# Side-chain edits in a minibinder against a PaaI family thioesterase

The target was a PaaI family thioesterase from Epsilonproteobacteria.

Target sequence: MMRQEELEMEERVDMEDETSDTEFEQVKLATHQSINHTLCGVLLELDVGYAKVALDTVQEMSVDDMGLVHGGFTFGAADFAAMAAINDPNVVLVNSECRFLSPVKVGERIIFEARALTQEGRKRQVHVVGKFEEIKVFEGHFLTVILDAHVLELKLLKEKEQQEKEE

Starting binder sequence: SRRRERRIRRLEQRIKNFEDTIAIVKALIRELEEGGMDAEEAELYPERSDNLPKLQKMLAESQAALAAVRAQ

The predicted pose of the binder on its target:
């Protein structure tokens, strides 16, 4: 009679190999590569249509002597997570609607999870939830657009076209 | 030890932070209840209300952890 430990070991190795190959096939960040990670958070996970960002809140984010974190930093990390979830070099934020559901104090680590929801042509919507441990502190929807080129390249091209017409 | 004293201070600060946050969340819930709620405000109420028992549980866990460290 074949030993069950040998069968289980072979099955586990096969599953781990398939799981490891799948788990280690990495989507790479294609946008926001020069973002300030101290102020805007660190990317923890990235997949197609999904990103996880950690924001370690520091004294520089405080609005007062009580250590209340400015909501702009909570929003900034949520926005980074949303842009990473789309992960296109030409993504731009067009609109956001969000709610701040609990105060954040310096020293708290906030985990943002961003999930792409809909796709209508070049438009992408992203839902972001931010939590301190089990406490939901942020929830928001981000409307983004994928442009044909980097937004600043479009501006520079239009400025060049204007200058040429004036000559 | 210095390590034990640092853990006690961190737990004491954590407890104070939860106590303060619980008070703020209760005040925000009370403002929504007393002011009447339109549709947008009604959507916020369950999310803020859901945080309260989670905060209370985390406070109780932190208090138990502090008591355990002090008994060492």
């Amino acid at each position: 009679m074949m030993r069950q430990e040998e069968l289980e070991m072979e099955e586990r190795v096969d599953m781990e190999d398939e799981t490891s190959d799948t788990e280690f096939e990495q989507v790479k960040l294609a946008t926001h590569q020069s973002i300030n990670h101290t102020l805007c958070g660190v990317l923890l996970e990235l997949d197609v249509g999904y990103a996880k960002v950690a924001l370690d809140t520091v004294q520089e984010m405080s609005v007062d002597d009580m250590g209340l974190v400015h909501g702009g930093f909570t929003f900034g990390a949520a926005d980074f997570a949303a842009m990473a979830a789309i992960n296109d070099p030409n993504v731009v934020l067009v609109n956001s609607e969000c709610r701040f559901l609990s105060p954040v104090k310096v020293g708290e680590r906030i985990i943002f999870e961003a999930r792409a929801l809909t796709q209508e042509g070049r438009k992408r919507q992203v839902h972001v939830v931010g939590k301190f441990e089990e406490i939901k502190v942020f929830e928001g929807h981000f409307l983004t657009v994928i442009l044909d080129a980097h937004v600043l390249e479009l501006k520079l091209l239009k400025e060049k076209e204007q200058q040429e017409k004036e000559e | 030890s210095r390590r034990r004293e640092r853990r006690i201070r961190r737990l004491e600060q954590r407890i104070k932070n939860f106590e303060d946050t619980i008070a703020i969340v209760k005040a925000l819930i009370r403002e929504l209840e007393e002011g009447g709620m339109d549709a947008e405000e009604a959507e916020l109420y369950p999310e803020r209300s859901d945080n309260l028992p989670k905060l209370q549980k985390m406070l109780a866990e932190s208090q138990a952890a502090l008591a355990a460290v002090r008994a060492q």

All structures and binding outcomes here were computed, and none was measured experimentally.

## The helix 2 edge near the target's Arg99, with edits on helix 1

Trial 1 gave the binder leucine in place of Phe18, which lay against the target's Phe132, and isoleucine in place of Leu44, which touched the target's Arg99. The predicted effect was positive, and this became the running best. Ile44 reached the target's Leu101 as well as Arg99. Leu18 made no lasting contact, but the binder's Met58 now met the target's Phe132. Covering Leu101 may have helped, though neither edit was tested alone.

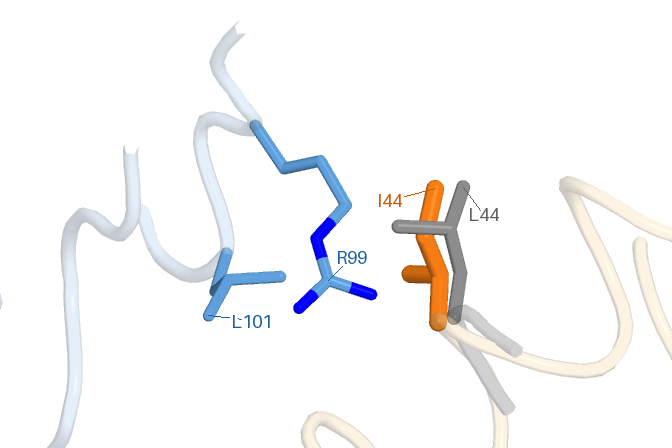
Isoleucine (orange) in place of the binder's Leu44 (gray), with the target's Arg99 and Leu101 in blue. Throughout, dashed lines are the polar contacts of just the one model drawn; the text goes by what most predictions agree on, which may be fewer bonds.

Trial 2 put tyrosine in place of Ile44, which rested on the target's Arg99 and Leu101. The edit was predicted to be tolerated but was not kept. Tyrosine touched only Arg99, while the binder's Glu40 replaced its Glu43 as that arginine's salt-bridge partner. The binder's Arg48 came against Leu101, perhaps compensating.

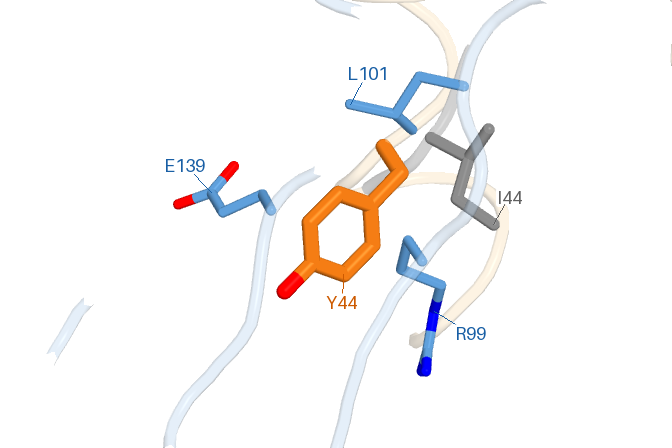
Tyrosine in place of Ile44, with the target's Arg99, Leu101 and Glu139.

Trial 3 combined leucine in place of Val25, which grazed the target's Ser102 and Pro103, with leucine in place of Ile44, the neighbor of the target's Arg99 and Leu101. Predicted binding was weaker, and both were dropped. Leu44 held Arg99 but lost Leu101, which Leu25 only brushed. That loss may have mattered, although the two edits could not be separated.

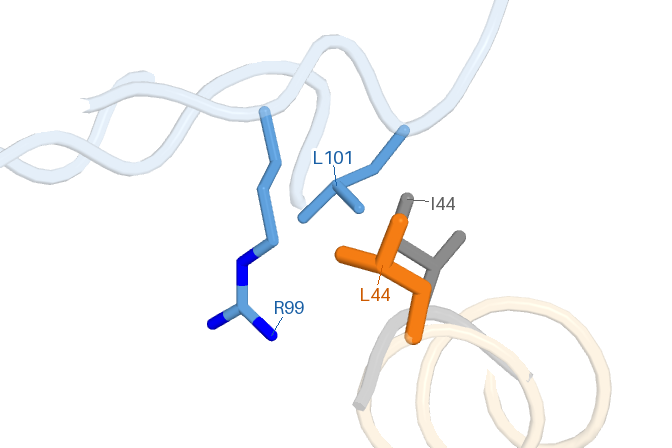
Leucine in place of Ile44 near the target's Arg99 and Leu101, with the old binder laid onto the new pose.

Trial 4 introduced glutamate in place of Ala39, which had no stable target contact, and aspartate in place of Glu43, which formed a salt bridge with the target's Arg99. Predicted binding was about the same, so the running best stood. Glu39 found no partner, and the shorter Asp43 kept the bridge, suggesting that either acid could reach the flexible arginine.

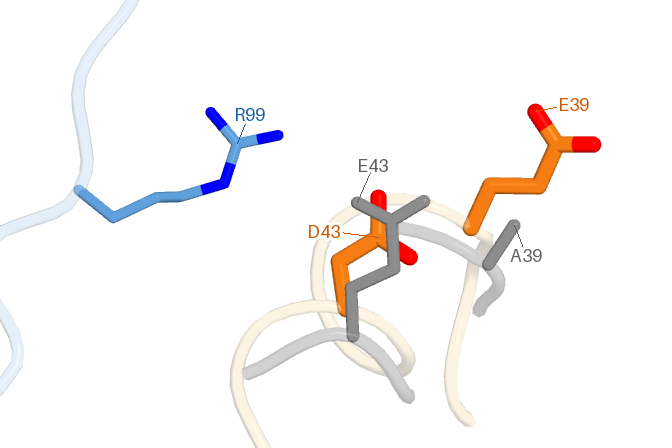
Aspartate in place of Glu43 and glutamate in place of Ala39, with the target's Arg99.

Trial 5 altered the same salt bridge with tyrosine in place of Glu43. The predicted effect was neutral, and glutamate stayed. The ring lay against the target's Arg99, and the tyrosine hydrogen-bonded to the target's Glu139. The binder's Glu40 took over the bridge, so the new contacts plausibly offset the lost one.

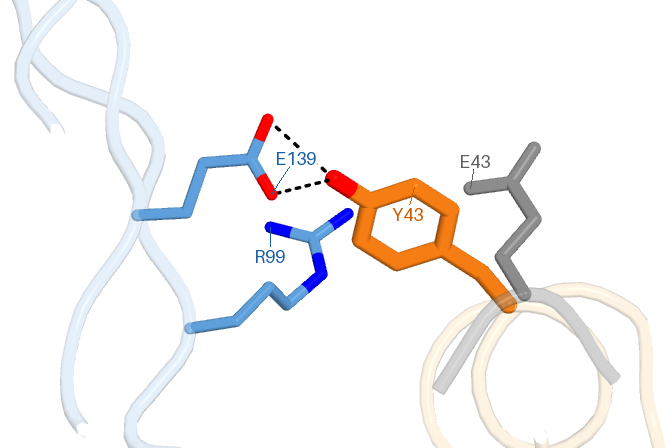
Tyrosine in place of Glu43, beside the target's Arg99 and Glu139.

## Around the target's Leu101, Ile135 and Lys105

Trial 6 put alanine in place of Glu47, which touched the target's Leu101 and formed a salt bridge with its Lys136, but also sat near its Glu139. This outperformed the running best in silico and was carried forward. Ala47 still touched Leu101, and the binder's Arg48 now lay against that leucine and hydrogen-bonded to its backbone. Relieving repulsion between the two acids probably outweighed losing the bridge.

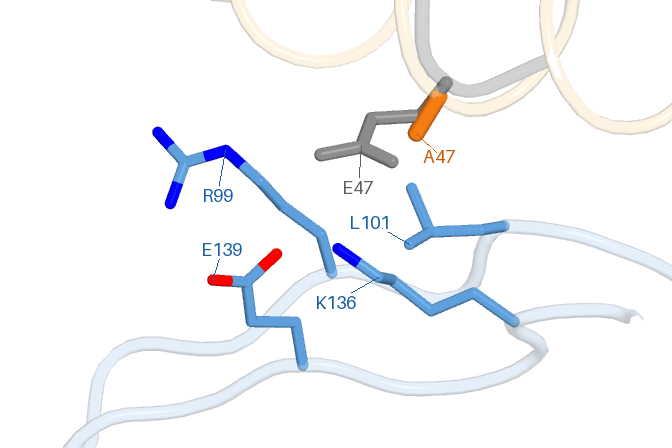
Alanine in place of Glu47, among the target's Arg99, Leu101, Lys136 and Glu139.

Trial 7 paired tyrosine in place of Asp20, the salt-bridge partner of the target's Lys105, with isoleucine in place of Leu55, which rested on the target's Ile135. The pair was predicted to be severely damaging and was discarded. No reliable bound arrangement emerged, so contacts could not show which edit was responsible.

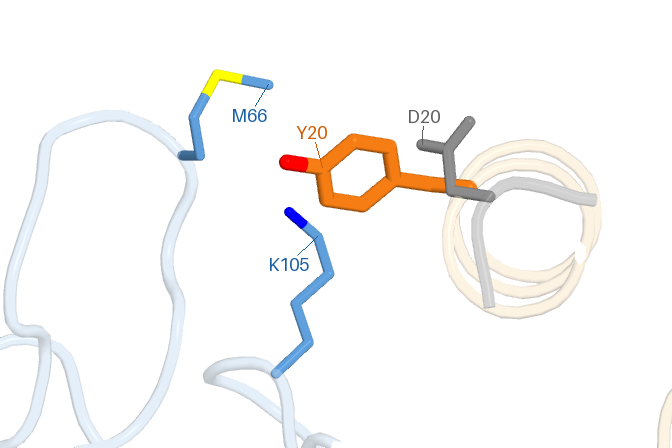
Tyrosine in place of Asp20, with the target's Met66 and Lys105.

Trial 8 changed only the contact with the target's Ile135, using phenylalanine in place of Leu55. Predicted binding was much weaker, and leucine stayed. The ring touched the target's Phe132 as well as Ile135, but the binder's Arg48 lost its bond to the backbone of the target's Leu101. The extra bulk may have shifted helix 2.

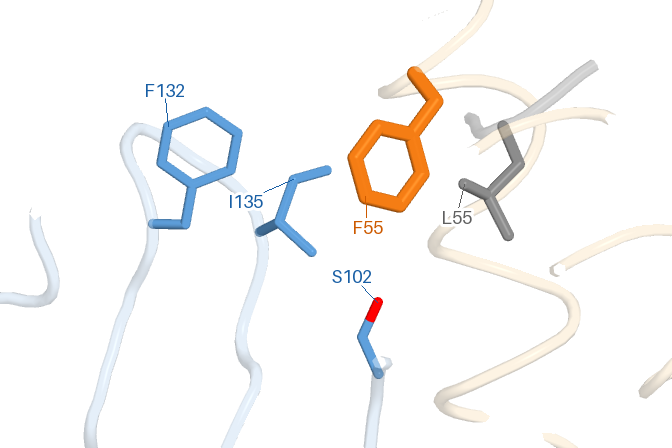
Phenylalanine in place of Leu55, with the target's Ser102, Phe132 and Ile135.

Trial 9 placed tyrosine in place of Ala47, which touched the target's Leu101. The variant underperformed in silico and was set aside. Tyrosine reached the target's Lys136 too, but the binder's Arg48 lost both its packing and its backbone bond with Leu101. A large ring here seemed to crowd the neighboring arginine.

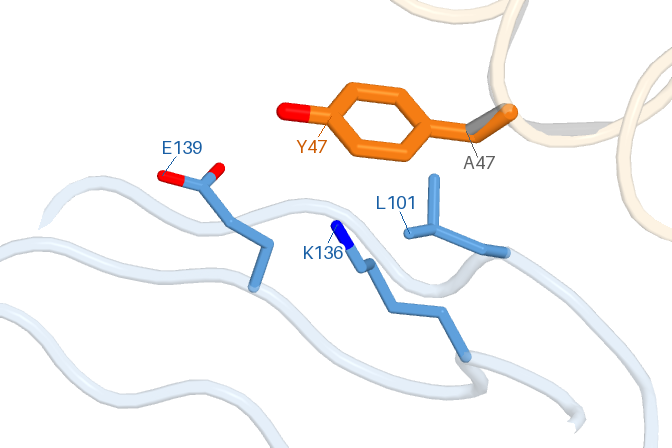
Tyrosine in place of Ala47, near the target's Leu101, Lys136 and Glu139.

Trial 10 put phenylalanine in place of Asp20, the acid paired with the target's Lys105. Predicted binding hardly changed, and aspartate was retained. The ring only skimmed the target's Met66 and Lys105. The salt bridge thus looked dispensable, which cast suspicion on the binder's Ile55 in trial 7.

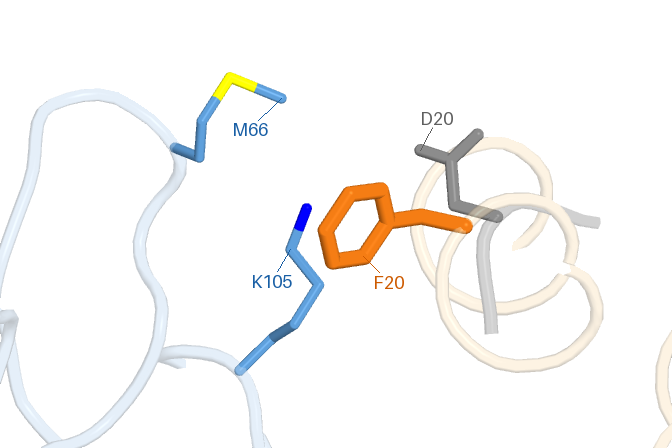
Phenylalanine in place of Asp20, with the target's Met66 and Lys105.

Trial 11 used threonine in place of Val25, which lightly touched the target's Ser102 and Pro103, and tyrosine in place of Asn51, which lay on the target's Ile135 and hydrogen-bonded to its Lys136 backbone. The predicted effect was strongly negative, and neither was kept. The binder could not be placed with confidence. Losing a compact amide suited to backbone bonding was a plausible cause, but Thr25 may have contributed.

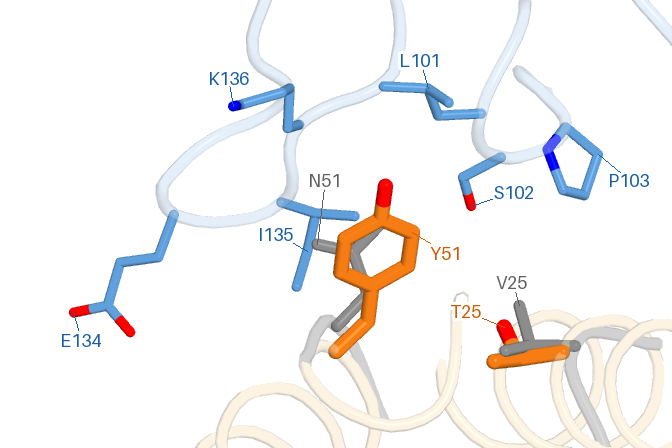
Tyrosine in place of Asn51 and threonine in place of Val25, laid onto the earlier design's pose near the target's Ser102, Pro103, Ile135 and Lys136.

## The binder's periphery and the target's backbone at Phe100

Trial 12 put alanine in place of Leu32, a helix 1 residue with no persistent target contact. The edit was predicted to boost binding and joined the running best. Alanine made no lasting contact either, and the binder's Arg48 stopped packing against the target's Leu101 while keeping its hydrogen bonds. The contacts did not explain the gain.

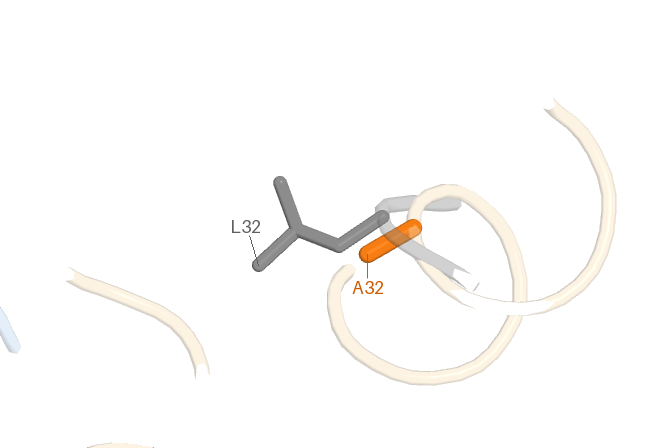
Alanine in place of Leu32, with no target residue close enough to draw.

Trial 13 introduced aspartate in place of Arg48, which hydrogen-bonded to the backbone of the target's Phe100 and Leu101. Predicted binding was far weaker, so arginine stayed. No dependable complex was obtained. Aspartate's short, negative side chain cannot donate hydrogen bonds to backbone carbonyls, so the edit probably removed an anchor.

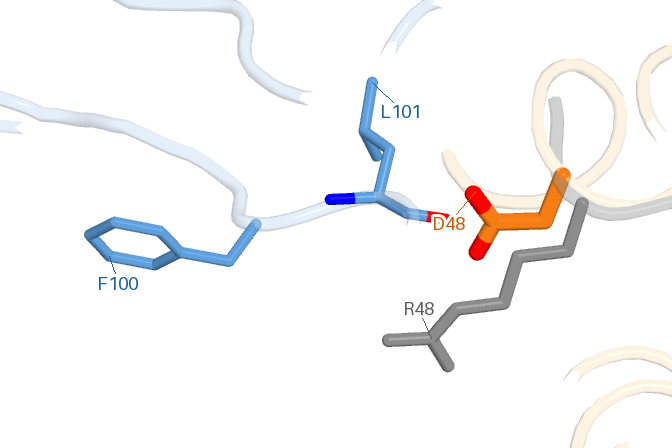
Aspartate in place of Arg48, with the target's Phe100 and Leu101.

## Helix 1 and the target's loop from Pro103 to Val106

Trial 14 put serine in place of Thr21, which sat against the target's Pro103. This was predicted to diminish binding and was not adopted. Serine hydrogen-bonded to the target's Lys105 instead, and the binder's Asn17 gained a backbone bond to that lysine. However, the binder's Asp20 lost its salt bridge, and its Arg48 lost the bond to the target's Leu101. Threonine's methyl group may have helped seat the binder on the proline.

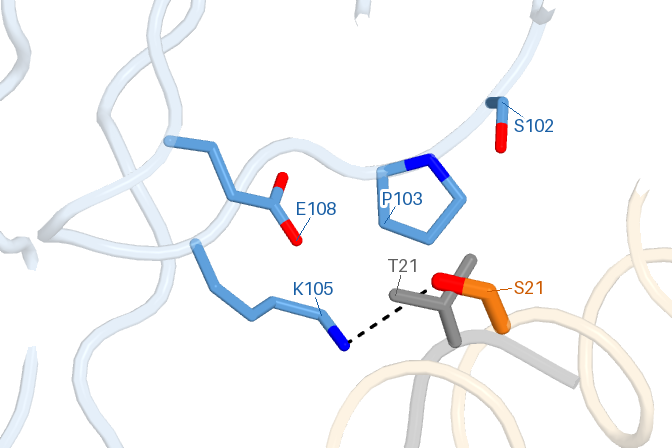
Serine in place of Thr21, with the target's Ser102, Pro103, Lys105 and Glu108.

Trial 15 tested tyrosine in place of Asn17, which lay along the target's Lys105. The variant greatly underperformed in silico and was dropped. With no trustworthy bound structure, the cause remained uncertain, though the ring may have been too large to fit beside the loop.

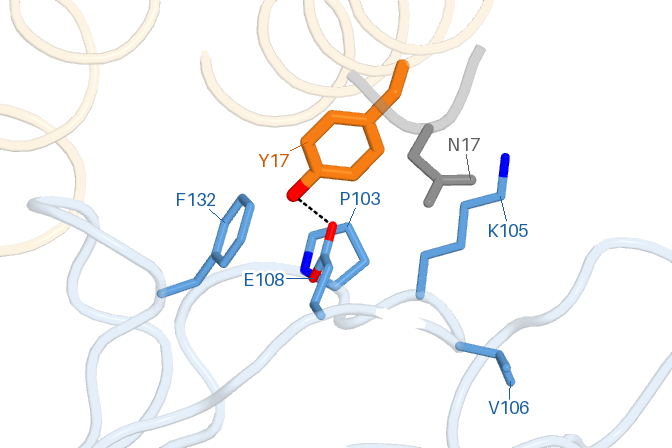
Tyrosine in place of Asn17, with the target's Pro103, Lys105, Val106, Glu108 and Phe132.

Trial 16 put serine in place of Asn17, again beside the target's Lys105. The predicted effect was negative, though milder than tyrosine's, and asparagine remained. Serine hydrogen-bonded to the lysine but no longer packed against it. Together, these trials suggested that a medium-sized polar side chain fitted best.

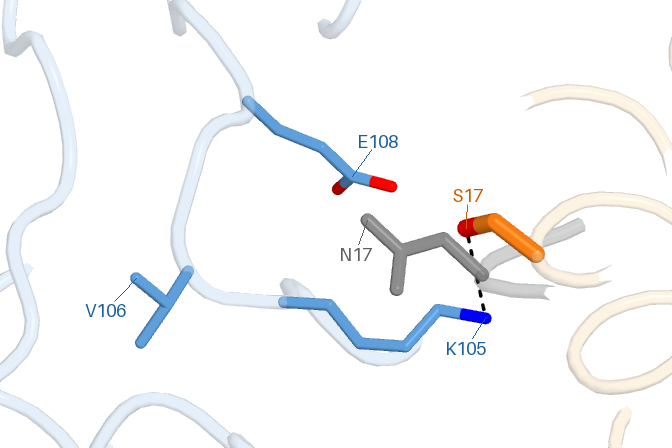
Serine in place of Asn17, with the target's Lys105, Val106 and Glu108.

## Nonpolar contacts at the target's Ile135, Leu101 and Pro103

Trial 17 used valine in place of Leu55, which leaned on the target's Ile135. This was predicted to be highly damaging and was rejected. Valine still touched Ile135, but the binder's Lys54 no longer did. Since larger phenylalanine also fared poorly, as did the variant containing isoleucine, the site appeared to depend on leucine's particular length and branching.

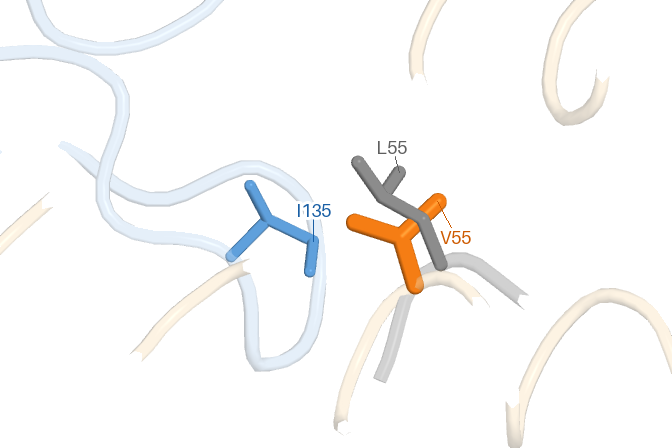
Valine in place of Leu55, beside the target's Ile135.

Trial 18 combined lysine in place of Glu19, valine in place of Ala47 and lysine in place of Arg70. Only Ala47 had consistently touched the target, at Leu101. The combination was predicted to be advantageous and became the running best. Val47 reached the target's Lys136 as well as Leu101, while neither new lysine made a stable contact. Valine may have filled space without tyrosine's bulk or glutamate's charge, but its contribution was not isolated.

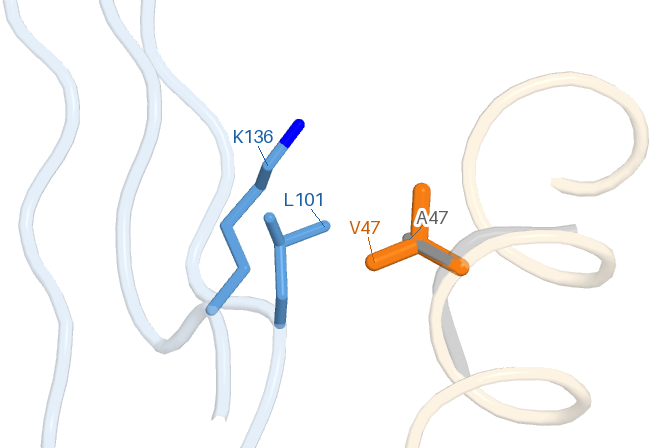
Valine in place of Ala47, with the target's Leu101 and Lys136.

Trial 19 brought tryptophan in place of Asp20, glycine in place of Thr21 and aspartate in place of Ile44. On the target, the old residues had met Lys105, Pro103, and Arg99 with Leu101, respectively. Predicted binding was much weaker, and the running best stood. Trp20 spread over the target's Leu68, Pro103 and Lys105, and Asp44 added a salt bridge to its Arg99, but Gly21 scarcely reached the proline. Glycine may have cost both packing and helix stability, although no single edit could be blamed.

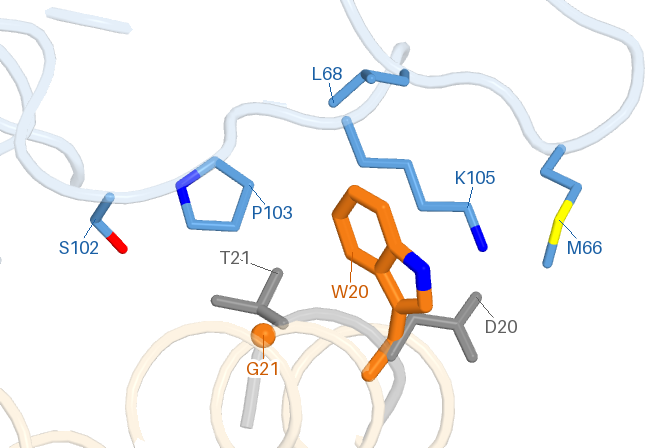
Tryptophan in place of Asp20 and glycine in place of Thr21, with the target's Met66, Leu68, Ser102, Pro103 and Lys105.

## The interface as a whole

The best design overall came from trial 18 and far outperformed the start in silico, with a confidently predicted interface. It carried Leu18, Lys19, Ala32, Ile44, Val47 and Lys70.

Final binder sequence: SRRRERRIRRLEQRIKNLKDTIAIVKALIREAEEGGMDAEEAEIYPVRSDNLPKLQKMLAESQAALAAVKAQ

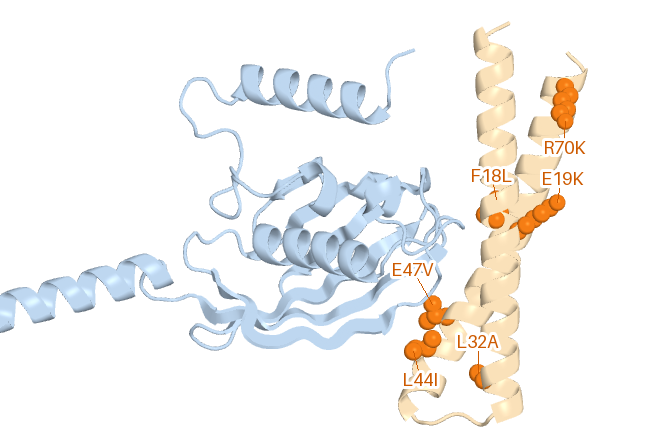
The final complex, with the target pale blue, the binder pale orange and side chains that differ from the start as orange spheres.

On the binder's helix 2, the predictions favored hydrogen bonds to the target's backbone, flanked by closely fitted nonpolar side chains. Arginine at 48 bonded to the target's Phe100 and Leu101, and asparagine at 51 to its Lys136, although position 51 was never edited alone. Leucine at 55 covered the target's Ile135, alongside the binder's unedited Lys54 and Met58. The target's Leu101 was best served by a small nonpolar residue at 47, with isoleucine nearby at 44.

On helix 1, the predictions favored asparagine at 17 against the target's Lys105 and threonine at 21 against its Pro103. The salt bridges from binder positions 20 and 43 were more forgiving, and each could be traded for an aromatic residue with little predicted change.

The predictions argued against large rings at binder positions 17, 47 and 55, smaller side chains at 17, 21 and 55, and acids at 47 and 48. Added contacts did not improve predicted binding when they came at the expense of a backbone bond made by the binder's Arg48.